Scientist: The target is an SDR family NAD(P)-dependent oxidoreductase from Rhodobacterales, possibly just one domain of it: MKVALTGGATGIGAEVAAKMKALGHHVTAFDVNEPDANVDTWIKIDLSDPASIAAAVEQAEGPFNALINNAGVPPREGLEELILKVNYFGLKTFLDAMLGKLSEGASIVNTASRAGAMWRENLNE

The starting binder is a nanobody: QVQLVESGGGLVQPGGRLRLSCAASGFTSSAFIMQWYRQSPGTERELVAAISVALGLTDYGDSVKGRFTISRDNAKTTVYLEMNSLKPEDTATYYCSAYKLGVDYWGRGTQVTVSS

Predicted structure:
């Protein structure tokens, strides 16, 4: 399978990339940083920047059988609500732009932490 | 090198208005969150307003909602705080701050004094 993954350079995303490669899948990672391992193609993206999202999606070569969402602007005390809104718009913008790059019946999976109700209601897969 | 430079502070009478500016340089894109904080002597810094510079999304502290407006210029290099209906309790040092990729940046501050 060909897998599109946000956040493959560190943390949970790097673990997901490793699992996808162990299963024999092709991994395209969209991350602000280049992943060290377990990624066949890296495309630089800043999910808080609509222009960066558009440029990254233009580079993507589909079709992808799965899209795994795992990235966003890091949380910061005092800015929790605004950051959730920024991450929501970034994710929505990315998903909308990637729709034409997905195969019929492609899976969309969110592996982000337990965010507030707004995040869950808009990102259920 | 990131720099944040505040301007526009001063002395104003109650009910008056001021416009603060924060000029940002040294960022490679407009993908950051800009904020205004304020601090009076003996208190902790208080978030006044924040804006996603790329998206234009905003948030405000409860004490300033409806009176203050945060905005950005078309080039997305300057952020403004329009302060209306100013009260003595708005007297403070106002700081511009930026948040990008887990890192905080701070300006040196500008004084706002509201006094009759």

Where does it sit?

Colleague: Against target helix residues including P50, L82, V86 and F89, and loops bearing V32, D46 to D49, and G72 to L79. Numbering is sequential along each chain, with no antibody scheme. All structures and binding effects here are computed estimates that experiments would have to confirm.

Scientist: Take the mutant S52H/L101W. Binder S52 in CDR2 only grazes target L82 and V86, and L101 in CDR3 just reaches target V32 and P74.

Colleague: Computed binding goes up, and this becomes the running best. H52 rests against target S48 and V86, while W101 lies against V32, D46, G72, V73 and P74 and hydrogen-bonds to D46. Both rings probably fill unused space, though their shares of the gain can't be separated.

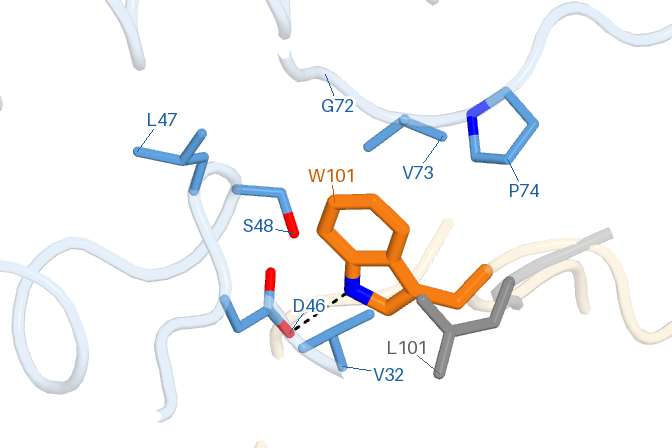
L101W beside target V32, D46 and G72 to P74, with the old side chain gray, the new one orange and target residues blue. Only one of the repeated predictions is pictured each time, with dashes for its possible hydrogen bonds; the text follows the consensus of the predictions, so the two can differ.

Scientist: What about A31N/H52N? A31 in CDR1 touches target D49, and H52 has those contacts with S48 and V86.

Colleague: Computed binding drops sharply, with no reliable placement for the nanobody. Asparagine may crowd position 31, or fail to replace the ring at 52, or both.

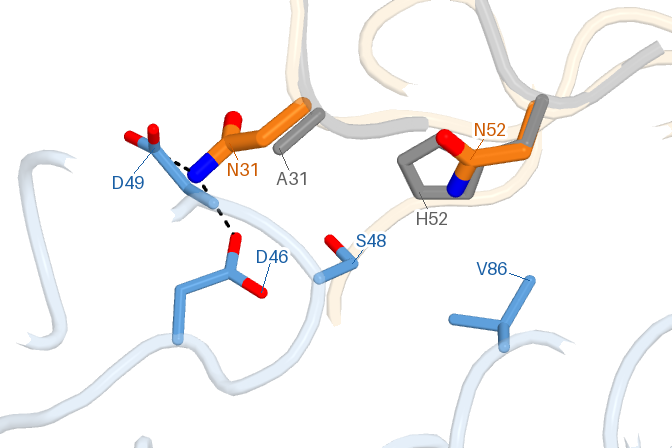
A31N/H52N with target D46, S48, D49 and V86.

Scientist: And A50L? This CDR2 alanine lightly brushes target L79 and L82.

Colleague: It sends computed binding far down and leaves no trustworthy pose. Leucine suits those hydrophobic neighbours chemically, so the likely trouble is lack of room.

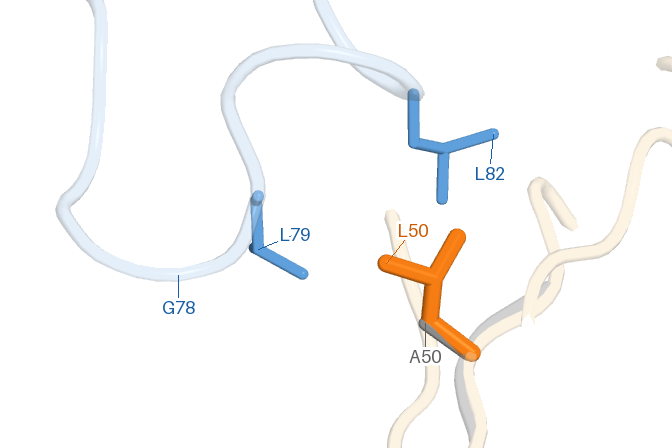
A50L laid onto the earlier design's pose, near target G78, L79 and L82.

Scientist: In Q35R/Y99L, binder Q35 starts against target L79. Y99 in CDR3 contacts target V73, R76, L79 and I83, and hydrogen-bonds to the P74 backbone.

Colleague: Computed binding goes down steeply, and the arrangement becomes uncertain. Leucine lacks tyrosine's ring and hydroxyl, while arginine brings charge toward a hydrophobic patch. Either could be responsible.

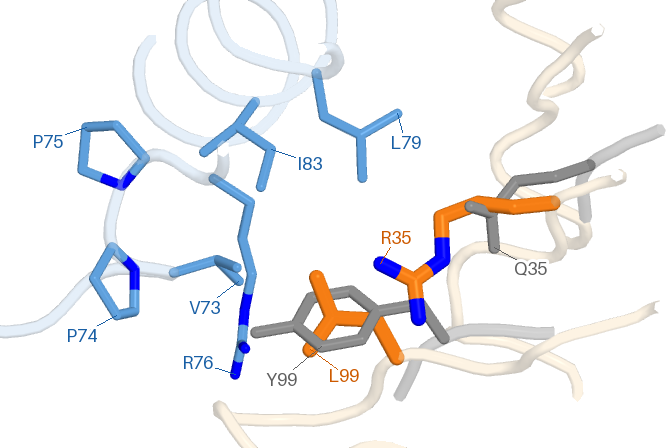
Q35R/Y99L with target V73 to R76, L79 and I83.

Scientist: How does T58V/D104N fare? Binder T58 skims target L82 and K85, and D104 forms a salt bridge with target R76.

Colleague: Down goes computed binding. V58 remains peripheral, N104 makes only a neutral hydrogen bond to R76, and binder H52 no longer packs against target S48. Losing the charge pair is a plausible cause, though this mutant doesn't isolate it.

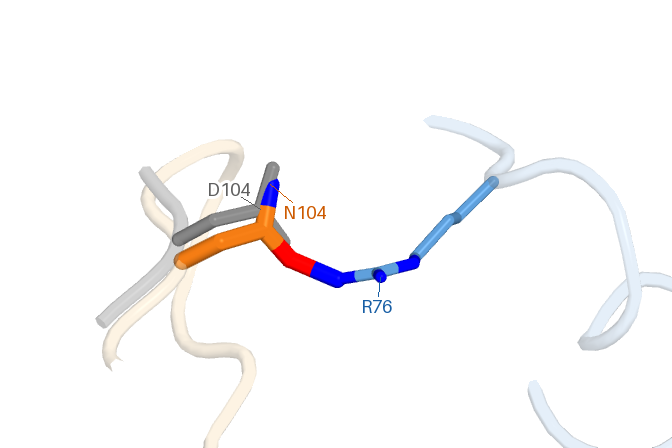
D104N beside target R76.

Scientist: Consider I51M/L57Y in CDR2. I51 hardly reaches target L82, while L57 leans on target K85 and V86.

Colleague: With this pair computed binding rises, so both mutations join the running best. M51 stays marginal and Y57 keeps the same partners, so the contacts don't explain the gain. Tyrosine may cover the hydrocarbon part of K85 better.

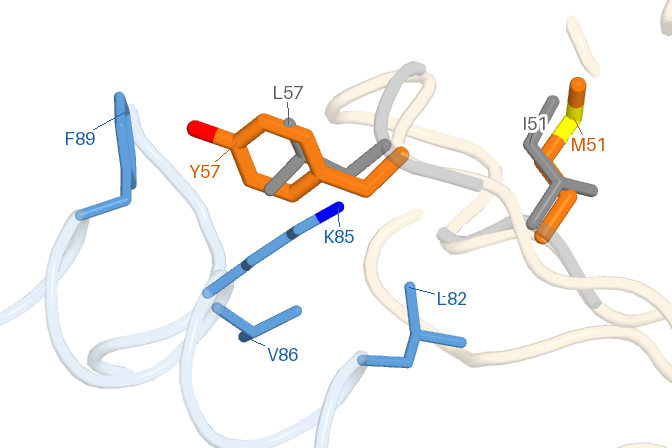
I51M/L57Y near target L82, K85, V86 and F89.

Scientist: What happens with I33Y/A50P? I33 in CDR1 nestles against target L79, L82 and I83, and A50 is at the fringe of L79 and L82.

Colleague: There is a large fall in computed binding, with no dependable pose. Tyrosine may be too bulky there, and proline could distort the binder's strand.

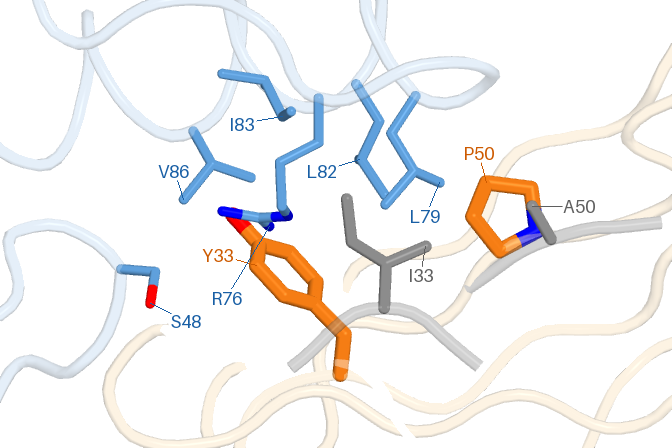
I33Y/A50P with target L79, L82, I83 and V86.

Scientist: Then A50L/L55W? A50 has the same faint contacts, and L55 in CDR2 sits against target P50, V86 and F89.

Colleague: Computed binding goes far down, and no convincing complex emerges. A50L does that alone, so this says little about tryptophan at 55.

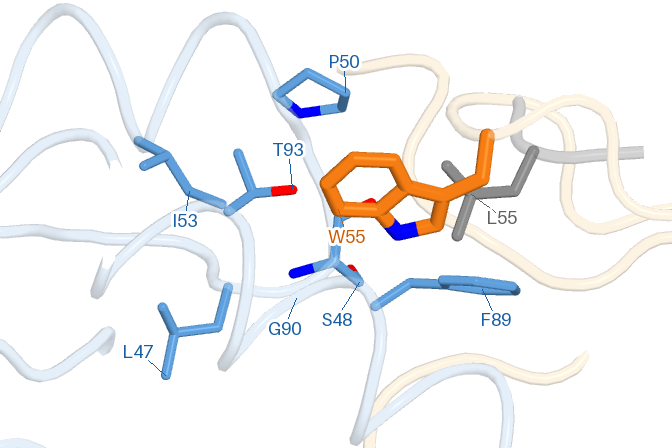
L55W among target S48, P50, F89 and G90.

Scientist: Suppose the mutant is L55F/Y57F, with L55 starting on target P50, V86 and F89, and Y57 on K85 and V86.

Colleague: Computed binding goes down. Yet F55 adds target S48 and G90 to its partners, and F57 adds F89, so more contact need not mean a better fit. The ring at 55 may sit awkwardly, or the hydroxyl at 57 may matter.

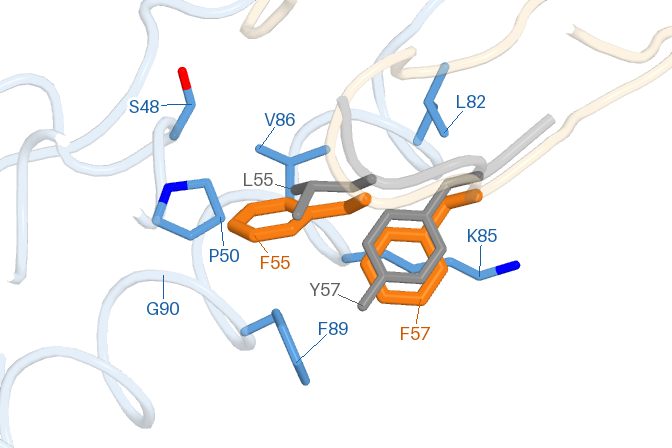
L55F/Y57F against target S48, P50, K85, V86, F89 and G90.

Scientist: What does K100Y do? This CDR3 lysine makes only glancing contact with target D46.

Colleague: It takes computed binding up and is kept in the running best. Y100 both packs against D46 and hydrogen-bonds to it. A firm ring with a hydrogen-bond donor seems more useful here than a flexible positive charge that scarcely engages.

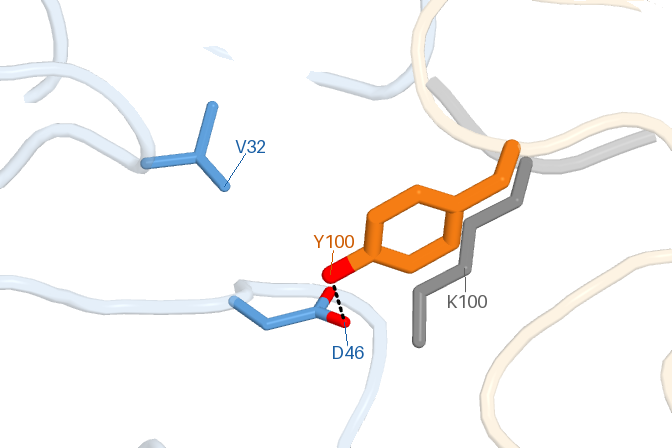
K100Y near target V32 and D46.

Scientist: How about A31I, at the alanine touching target D49?

Colleague: Computed binding plunges, and the pose is no longer credible. A branched hydrophobic side chain probably crowds this polar loop.

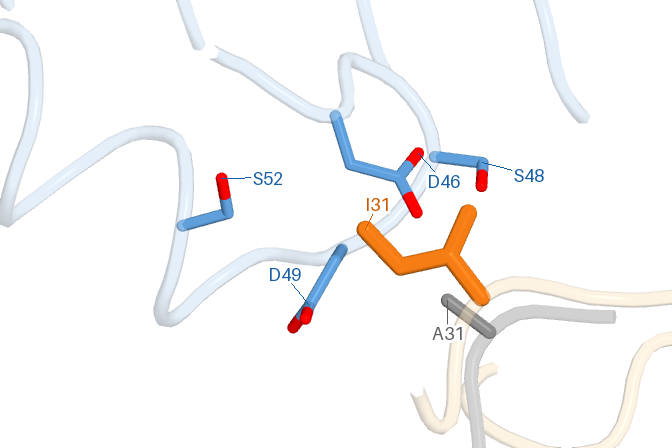
A31I laid onto the earlier design's pose, near target D46, S48 and D49.

Scientist: And L55D/Y99L? Binder L55 contacts target P50, V86 and F89. Y99 contacts target V73, R76, L79 and I83, with its hydrogen bond to the P74 backbone.

Colleague: Computed binding is driven far down, without a well-defined complex. Aspartate would put charge on a hydrophobic surface. Both mutants containing Y99L fall heavily, which suggests the tyrosine matters, but each carries another mutation.

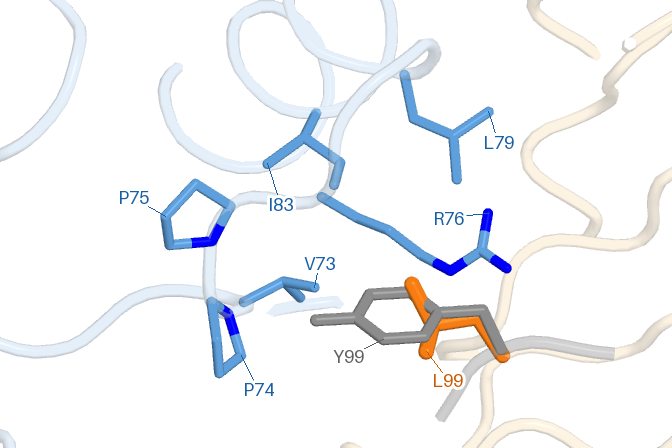
Y99L laid onto the earlier design's pose, with target V73 to R76, L79 and I83.

Scientist: What of T58P, where the binder's threonine just grazes target L82?

Colleague: Computed binding is essentially unchanged, and the running best keeps threonine. P58 has no consistent target contact, and binder Y100 stops packing against target D46. Position 58 appears to contribute little directly.

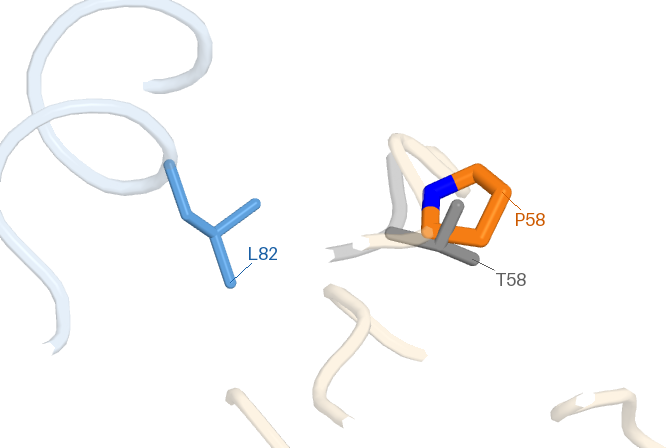
T58P near target L82.

Scientist: And D104V, at the binder aspartate paired with target R76?

Colleague: That brings computed binding down sharply, leaving the placement in doubt. Valine offers neither charge nor a hydrogen bond. The milder fall in the mutant with asparagine fits a preference for an acid, with a polar group as a partial substitute.

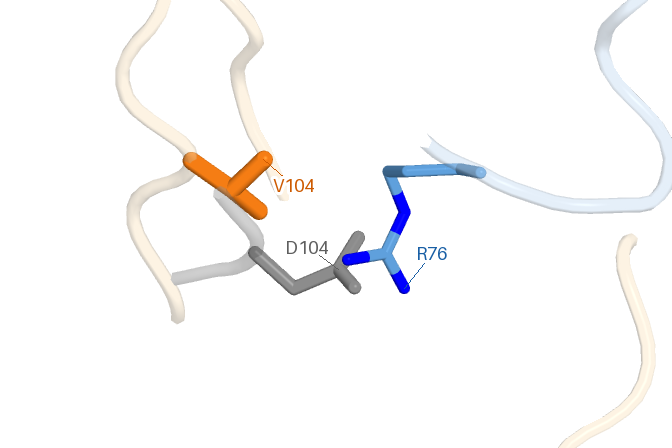
D104V beside target R76.

Scientist: What about A31S, again starting from alanine against target D49?

Colleague: Computed binding goes down. S31 still touches D49 and gains a hydrogen bond to the target's S48 backbone, but binder H52 loses its own hydrogen bond to S48. The two may compete. With the asparagine and isoleucine mutants, this suggests little tolerance for anything beyond alanine.

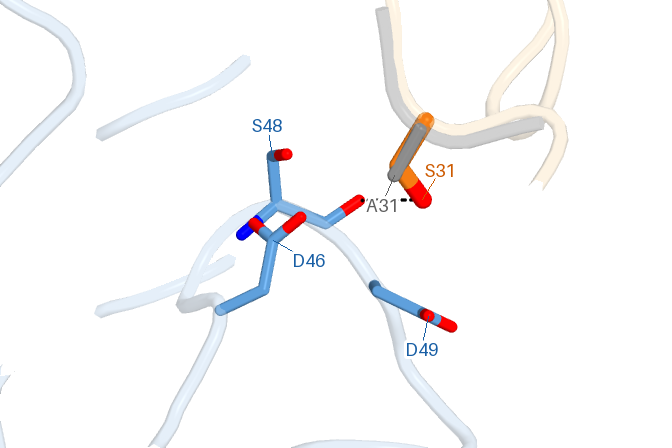
A31S with target D46, S48 and D49.

Scientist: Which design is best overall?

Colleague: The one carrying I51M/S52H/L57Y/K100Y/L101W. Its computed binding is far above the start, and its interface is predicted with confidence: QVQLVESGGGLVQPGGRLRLSCAASGFTSSAFIMQWYRQSPGTERELVAAMHVALGYTDYGDSVKGRFTISRDNAKTTVYLEMNSLKPEDTATYYCSAYYWGVDYWGRGTQVTVSS

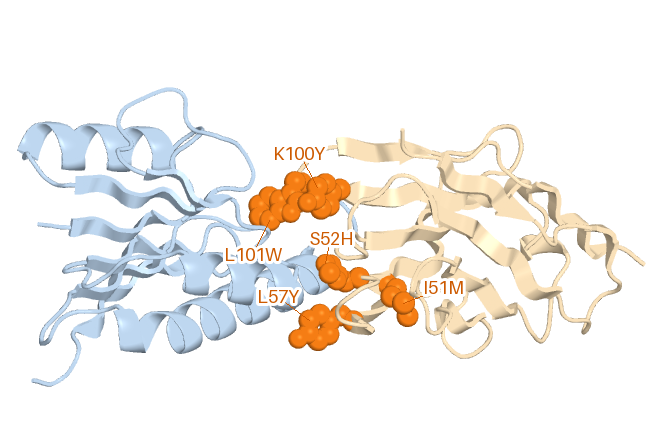
The whole final complex, with the target pale blue, the binder pale orange and side chains that differ from the start as orange spheres.

Scientist: So what does this target want from a binder?

Colleague: The predictions favor rings that also hydrogen-bond along the target's loops: binder Y100 and W101 at D46, H52 at S48, and Y99 at the P74 backbone. They favor an acid at binder 104 facing target R76. On the helical surface, the best design puts I33 on target L79, L82 and I83, Q35 on L79, L55 on P50, V86 and F89, and Y57 on K85 and V86, though these preferences rest on paired mutations.

They disfavor enlarging binder A31 or A50 and removing the charge at 104. Less certainly, they argue against losing the ring at 99, adding bulk at 33 or 55, and placing charge at 35 or 55.